# Mutating a minibinder against an InsJ-like helix-turn-helix protein

The target is the bacterial insertion element IS150 protein InsJ-like helix-turn-helix domain-containing protein.

Target sequence: MDTKSQRDITRKLKVLNYAVEHRNVAKTCRHFSIARETFYRWKRAYLAKGELGLIDSRPCPENPALRVSKEFEEKIIHLRTTYHFGPLKISWYLKKFLDINVSRTGCYGVLKCTSSDLI

Starting binder sequence: QNILEIIEDIFESFEEIADILMRMANNGIISDEEGMRIMDIINDMDDEVEDMQDEVYEEIERERQNQ

The two are predicted to dock like this:
């Protein structure tokens, strides 16, 4: 896991833990200067995906074995931006035409991480 | 079986269909173009189920806040 992703996790966990400690979401949102919508988005992501859901707009796998190589990332991004393929179709295309084996989940992860970079 | 498990089963079904289409295209039963067109349809459904999953998690969170 890279340093940027760990900082996102640590920062957002601090916010979520503050809300648990004080039992007050409104107070927490004021203290950290975030919208309530942002707080609940982080909470939902944490409940669904754990710490991986807290990576800011770019949830990347913690396990290095799940990480997609840089070369494959570039191909995934190209198919998304040029042809507007979704993750399942990208996975199928890569396997069929390029003999590249990246799961639907791997393609999804790259697209989610990259959309954070593009914003 | 709860709604989240049903959603995961649907995702698994889409992946199974994608694998079947891959084998059919590789064996010449369908053309690569036909495979891509069918994958387009499956991908649209996959996107819709992804949206449904997000909505379910949002509703669960709203219910927990009201307790």

All structures here, and all gains, losses and ties in binding, are computational estimates rather than measurements.

## 1. N43D

Asn43, in the binder's second helix, lies against target Gly86 and Lys89 and hydrogen-bonds to the backbone of Leu88 and Lys89. With N43D, predicted binding goes up. The mutant becomes the parent, the design on which further mutations are made and judged.

Asp43 keeps the packing and bonds to the backbone of Gly86 and Lys89. A target helix begins here, and its exposed backbone NH groups and positive end probably suit a carboxylate better than a neutral amide.

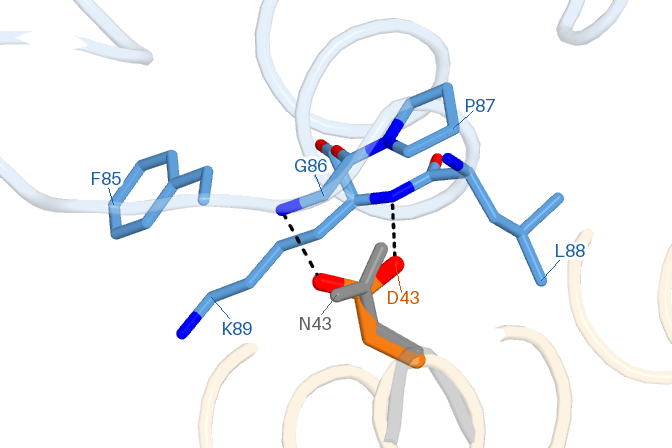
N43D beside target Gly86, Leu88 and Lys89, with the old side chain gray, the new one orange and target residues blue. The close-ups each come from a single predicted structure, whose polar contacts are dashed; the discussion ignores those that don't recur across predictions.

## 2. E50Q

Binder Glu50, further along helix 2, forms a salt bridge with target Arg104 and both packs against and hydrogen-bonds to Tyr108. With E50Q present, the binder's hold is predicted to tighten, and this mutant becomes the parent.

The pose shifts, and Gln50 hydrogen-bonds to Arg104 while still resting on Tyr108. These contacts do not explain the gain, though with binder Asp46 already paired to Arg104, a second charge may be unnecessary.

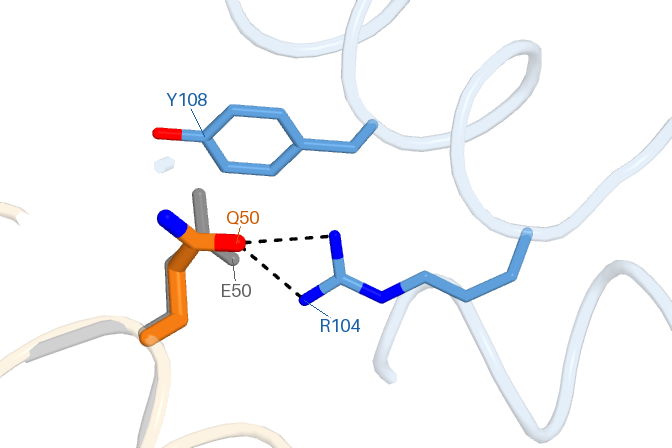
E50Q with target Arg104 and Tyr108.

## 3. E61D

Binder Glu61, late in helix 2, has no lasting contact with the target. E61D is predicted to bind about the same as the parent, which is retained. Asp61 is equally unengaged, so shortening the acid likely changes little.

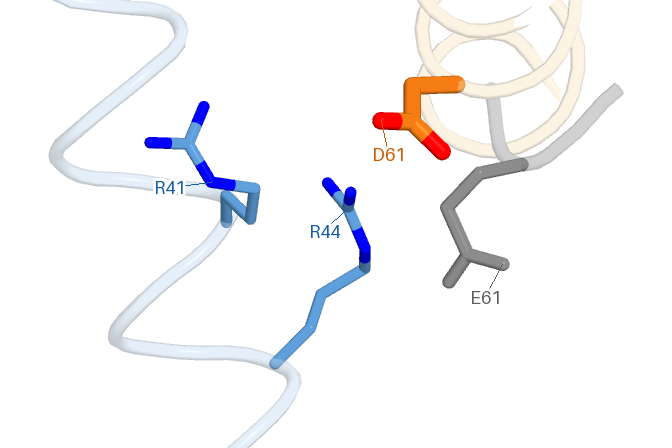
E61D with target Arg41 and Arg44.

## 4. E15D+M39A+D46H

Binder Glu15, in helix 1, grazes target Leu88 and Arg104. In helix 2, Met39 packs against Leu88, Lys89 and Trp92, while Asp46 touches Leu88 and salt-bridges to Arg104. The predicted effect on affinity is strongly detrimental, so the parent stays.

Asp15 only brushes Arg104, Ala39 meets the same neighbors with far less bulk, and His46 offers Arg104 just a hydrogen bond. The binder shifts, gaining some packing elsewhere but losing its Phe11 contact with Arg104, its Met22 contact with Lys96 and its Ala18 backbone bond to Trp92. Reduced hydrophobic filling and the missing salt bridge are plausible causes, but no mutation is tested alone.

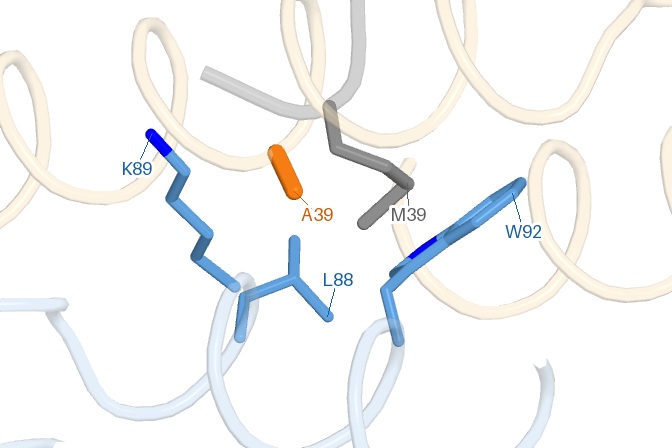
M39A with target Leu88, Lys89 and Trp92.

## 5. M22L

Binder Met22, in helix 1, lies against target Trp92, Lys95 and Lys96. The computed verdict on M22L is inconsequential, and methionine is kept. Leu22 reaches the same residues, and binder Ala25 now meets Lys96. Either medium-sized hydrophobe seems able to cover the indole ring and the lysines' carbon chains.

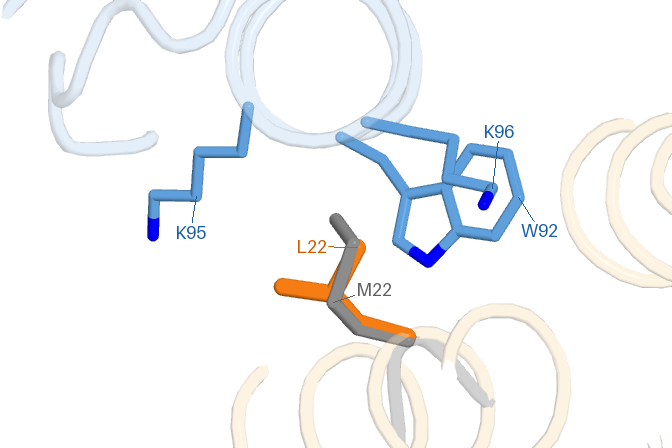
M22L with target Trp92, Lys95 and Lys96.

## 6. E58L

Binder Glu58, in helix 2, only skims target Lys4 in the parent. Swap in E58L and the mutant is expected to bind much like the parent, which stays. The pose moves and Leu58 finds no steady partner, suggesting that the glancing contact matters little.

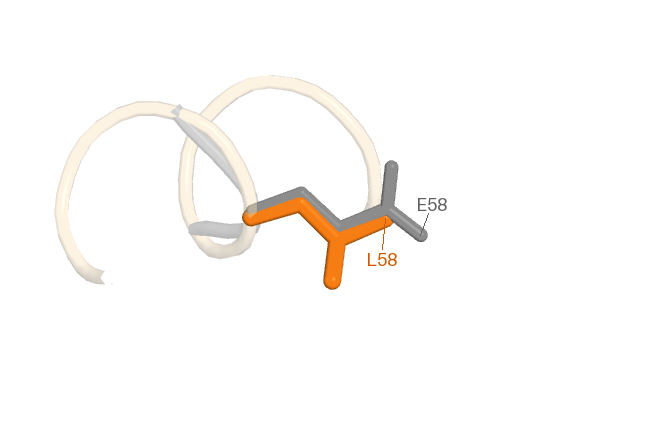
E58L, with no target residue close enough to draw.

## 7. E58Q

Binder Glu58, with its faint contact to target Lys4, now becomes a neutral amide of similar size. Predicted binding stays put, and so does the parent. The pose again shifts, and Gln58 makes no persistent contact. The charge here appears dispensable.

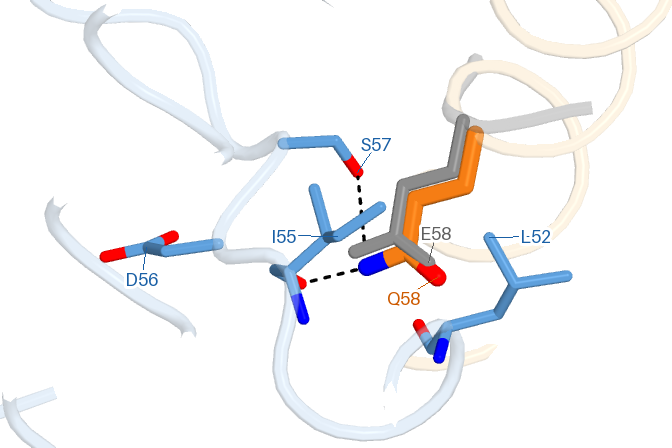
E58Q with target Leu52, Ile55, Asp56 and Ser57.

## 8. E55L

Binder Glu55, in helix 2, has no regular partner on the target. With E55L, the modelled grip holds about level, and the parent is unchanged. Although the pose shifts, Leu55 also stays unengaged, presumably having no nonpolar surface within reach.

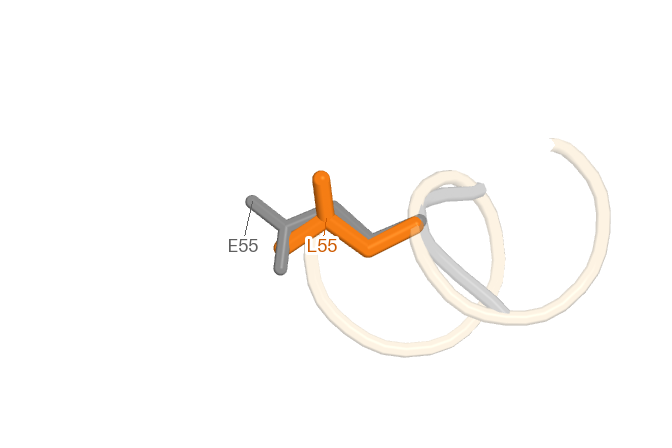
E55L, with no target residue near enough to show.

## 9. F14L+I17M+D40S

In binder helix 1, Phe14 brushes target Leu88 and Ile17 has no steady target contact. In helix 2, Asp40 salt-bridges to Lys89. Relative to the parent, this mutant is predicted to bind better, and all three mutations are carried forward.

Leu14 still only brushes Leu88, Met17 remains off the interface, and Ser40 hydrogen-bonds to Lys89. The pose shifts, and binder Ile42 leaves Leu88. The contacts offer no clear explanation, and none of the mutations can be credited individually.

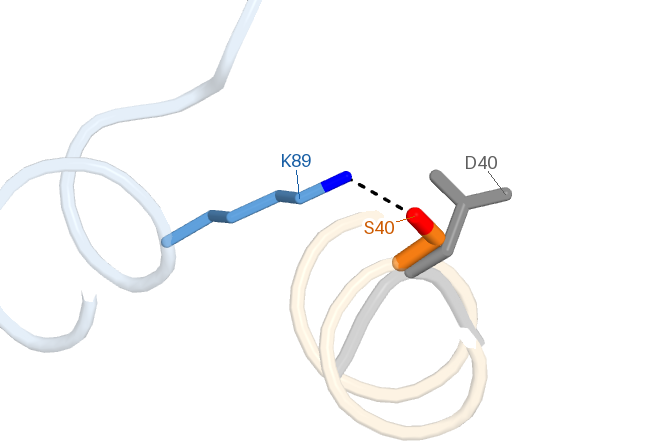
D40S with target Lys89.

## 10. L21E

Binder Leu21, in helix 1, packs against target Trp92. The expected effect of L21E on affinity is detrimental, and leucine is kept.

Glu21 still touches Trp92 and even hydrogen-bonds to it, but the bond from the binder's Ala18 backbone to Trp92 disappears. The new bond probably just replaces the old one, at the cost of stripping water from a charge beside an aromatic ring.

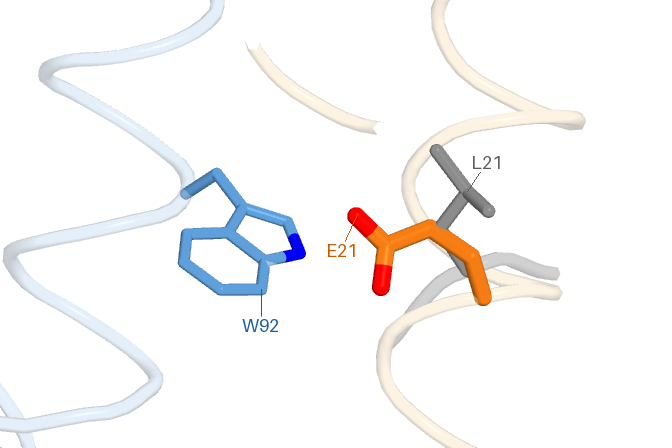
L21E with target Trp92.

## 11. M39L

Binder Met39 spans target Leu88, Lys89 and Trp92 from helix 2. Modelling returns an unfavorable verdict on M39L, so the parent stands.

Leu39 keeps Lys89 and Trp92 but loses Leu88, which binder Ile42 now touches instead. Methionine's long, flexible chain probably fills this space better than branched leucine. That would also fit the result with the much smaller alanine in mutant 4, though other mutations accompany it there.

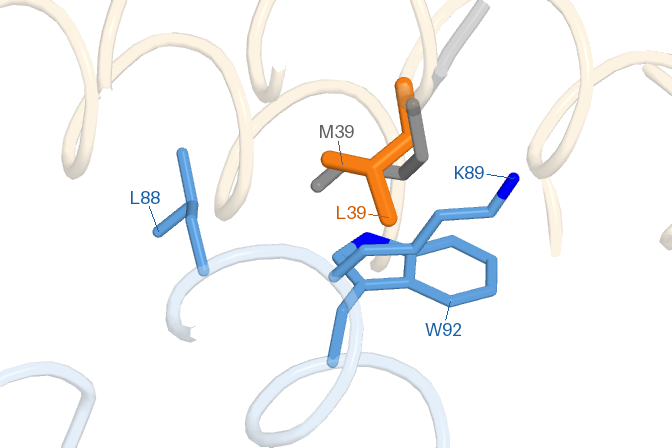
M39L with target Leu88, Lys89 and Trp92.

## 12. E63L

Binder Glu63, near the end of helix 2, makes no sustained target contact. Swap in E63L and predicted binding ends up about where it was, leaving the parent in place. Leu63 finds no partner either, so its hydrophobic surface likely goes unused.

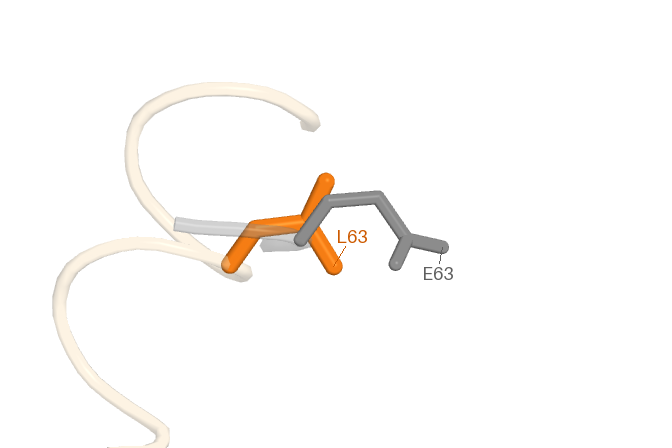
E63L, with no target residue in drawing range.

## 13. E15S

Binder Glu15 lightly touches target Leu88 and Arg104 from helix 1. With E15S, computed binding stays essentially the same, and the mutation is not adopted. Ser15 gives up those marginal contacts, which apparently contribute little despite the opposite charges of glutamate and arginine.

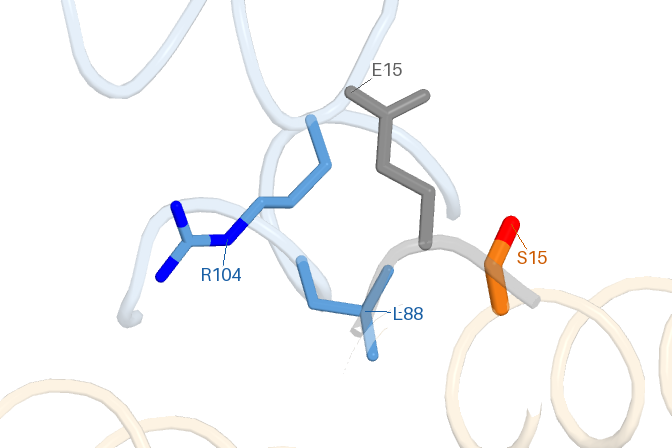
E15S with target Leu88 and Arg104.

## 14. L14W

Binder Leu14, in helix 1, just reaches target Leu88. Once L14W is present, the hold is predicted to loosen, so the parent is kept.

Trp14 packs against Leu88, as does binder Ile42, and binder Asp54 gains a hydrogen bond to target Tyr108. Added contacts do not explain a loss. Perhaps the indole is too bulky for a site that accommodates leucine or phenylalanine.

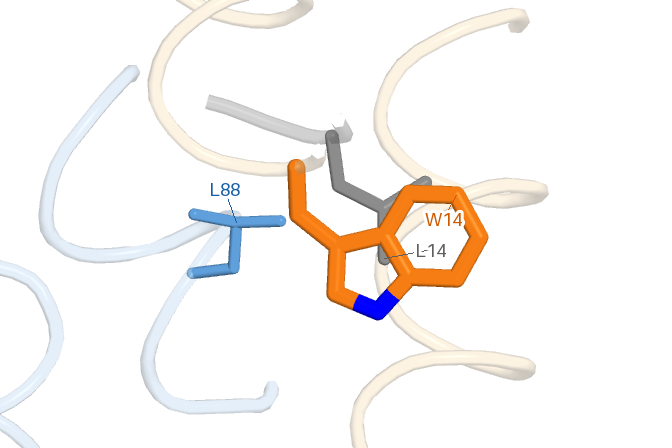
L14W with target Leu88.

## 15. A25R+G35D+D54K

Binder Ala25, in helix 1, grazes target Lys96. In helix 2, Gly35 grazes Trp92 and Asp54 salt-bridges to target Arg58. This mutant is predicted to bind far worse than the parent, which is retained.

No reliable bound arrangement emerges, so new contacts cannot be described. Arg25 could repel Lys96, Asp35 could crowd Trp92, and Lys54 could turn attraction to Arg58 into repulsion. Their separate contributions are unknown.

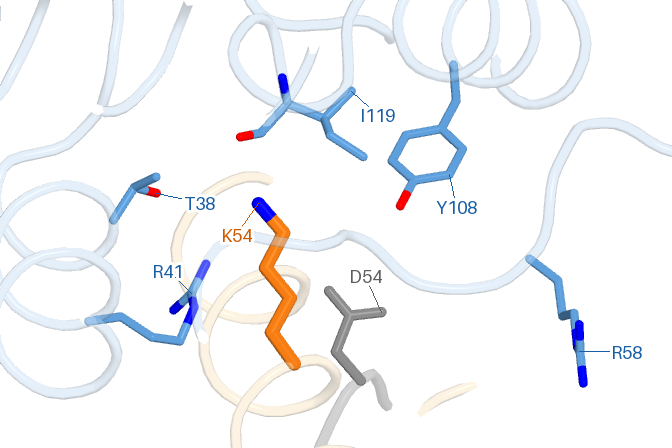
D54K with target residues including Arg41, Arg58 and Tyr108.

## 16. E58L

E58L is tried again on the current parent, where binder Glu58 has no steady target contact. No appreciable effect on affinity is expected, and glutamate stays. Leu58 is also unengaged, consistent with this position lying outside the working interface.

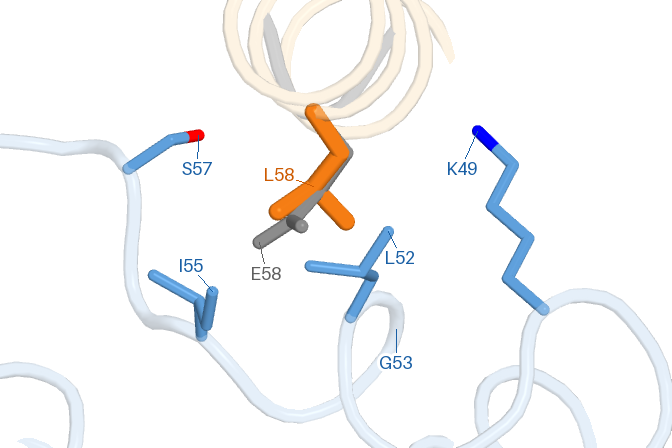
E58L with target residues including Leu52, Ile55 and Ser57.

## 17. D43F

Binder Asp43 now hydrogen-bonds to the backbone of target Gly86, Leu88 and Lys89, and packs against Gly86 and Lys89. The computed verdict on D43F is detrimental, and aspartate remains.

Phe43 packs against Leu88, Lys89 and Trp92 but cannot make those hydrogen bonds. The binder shifts: Glu15 engages Leu88 and the Arg104 backbone, and Asp19 pairs with Lys95. Meanwhile Ala18 loses its bond to Trp92, and Asn26 and Asp32 lose theirs to Lys96. The predicted advantage of aspartate over both asparagine and phenylalanine suggests that this site wants a compact, negatively charged hydrogen-bond acceptor.

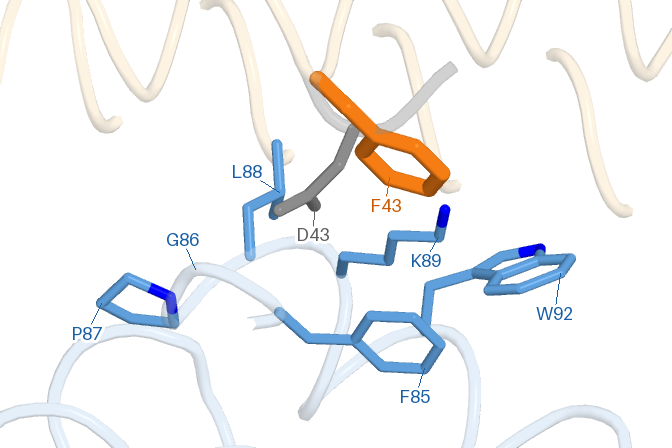
D43F with target Gly86, Leu88, Lys89 and Trp92.

## The best design and what the target wants

The best design is mutant 9, carrying F14L+I17M+D40S+N43D+E50Q. It is predicted to bind far better than the starting binder, with a confidently modelled interface.

Final sequence: QNILEIIEDIFESLEEMADILMRMANNGIISDEEGMRIMSIIDDMDDEVQDMQDEVYEEIERERQNQ

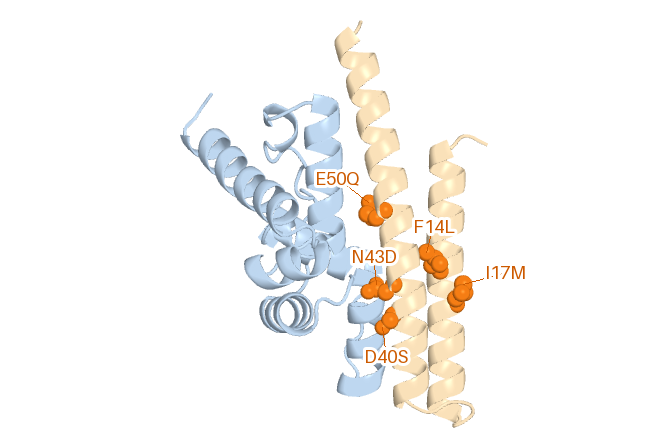
The final complex, with the target pale blue, the binder pale orange and the side chains that differ from the start as orange spheres.

The predictions favor hydrophobic cover around target Trp92, supplied by binder Leu21, Met22, Met36 and Met39. Met36, never varied, also reaches target Phe85, Lys89, Tyr93 and Phe97. Position 22 accepts leucine, whereas position 39 prefers methionine. The binder's Ala18 backbone bond to Trp92 looks worth preserving, since several mutants with weaker predicted binding lose it.

Around this core, the models favor polar partners for the target's backbone and basic side chains. The clearest case is binder Asp43, at the start of the target helix following Gly86. Binder Asn26 and Asp32 meet Lys96, Ser40 meets Lys89, and Asp54 meets Arg58. Target Arg104 is held by binder Phe11, Asp46 and Gln50, with neutral glutamine preferred to glutamate at position 50.

The predictions argue against an acid at binder position 21, tryptophan at 14, leucine at 39 and phenylalanine at 43, and strongly against E15D+M39A+D46H and A25R+G35D+D54K as combinations. The single mutations tried at positions 15, 55, 58, 61 and 63 make little difference. Overall, the predictions favor side chains that fit the local shape and chemistry over simply adding contacts or charges.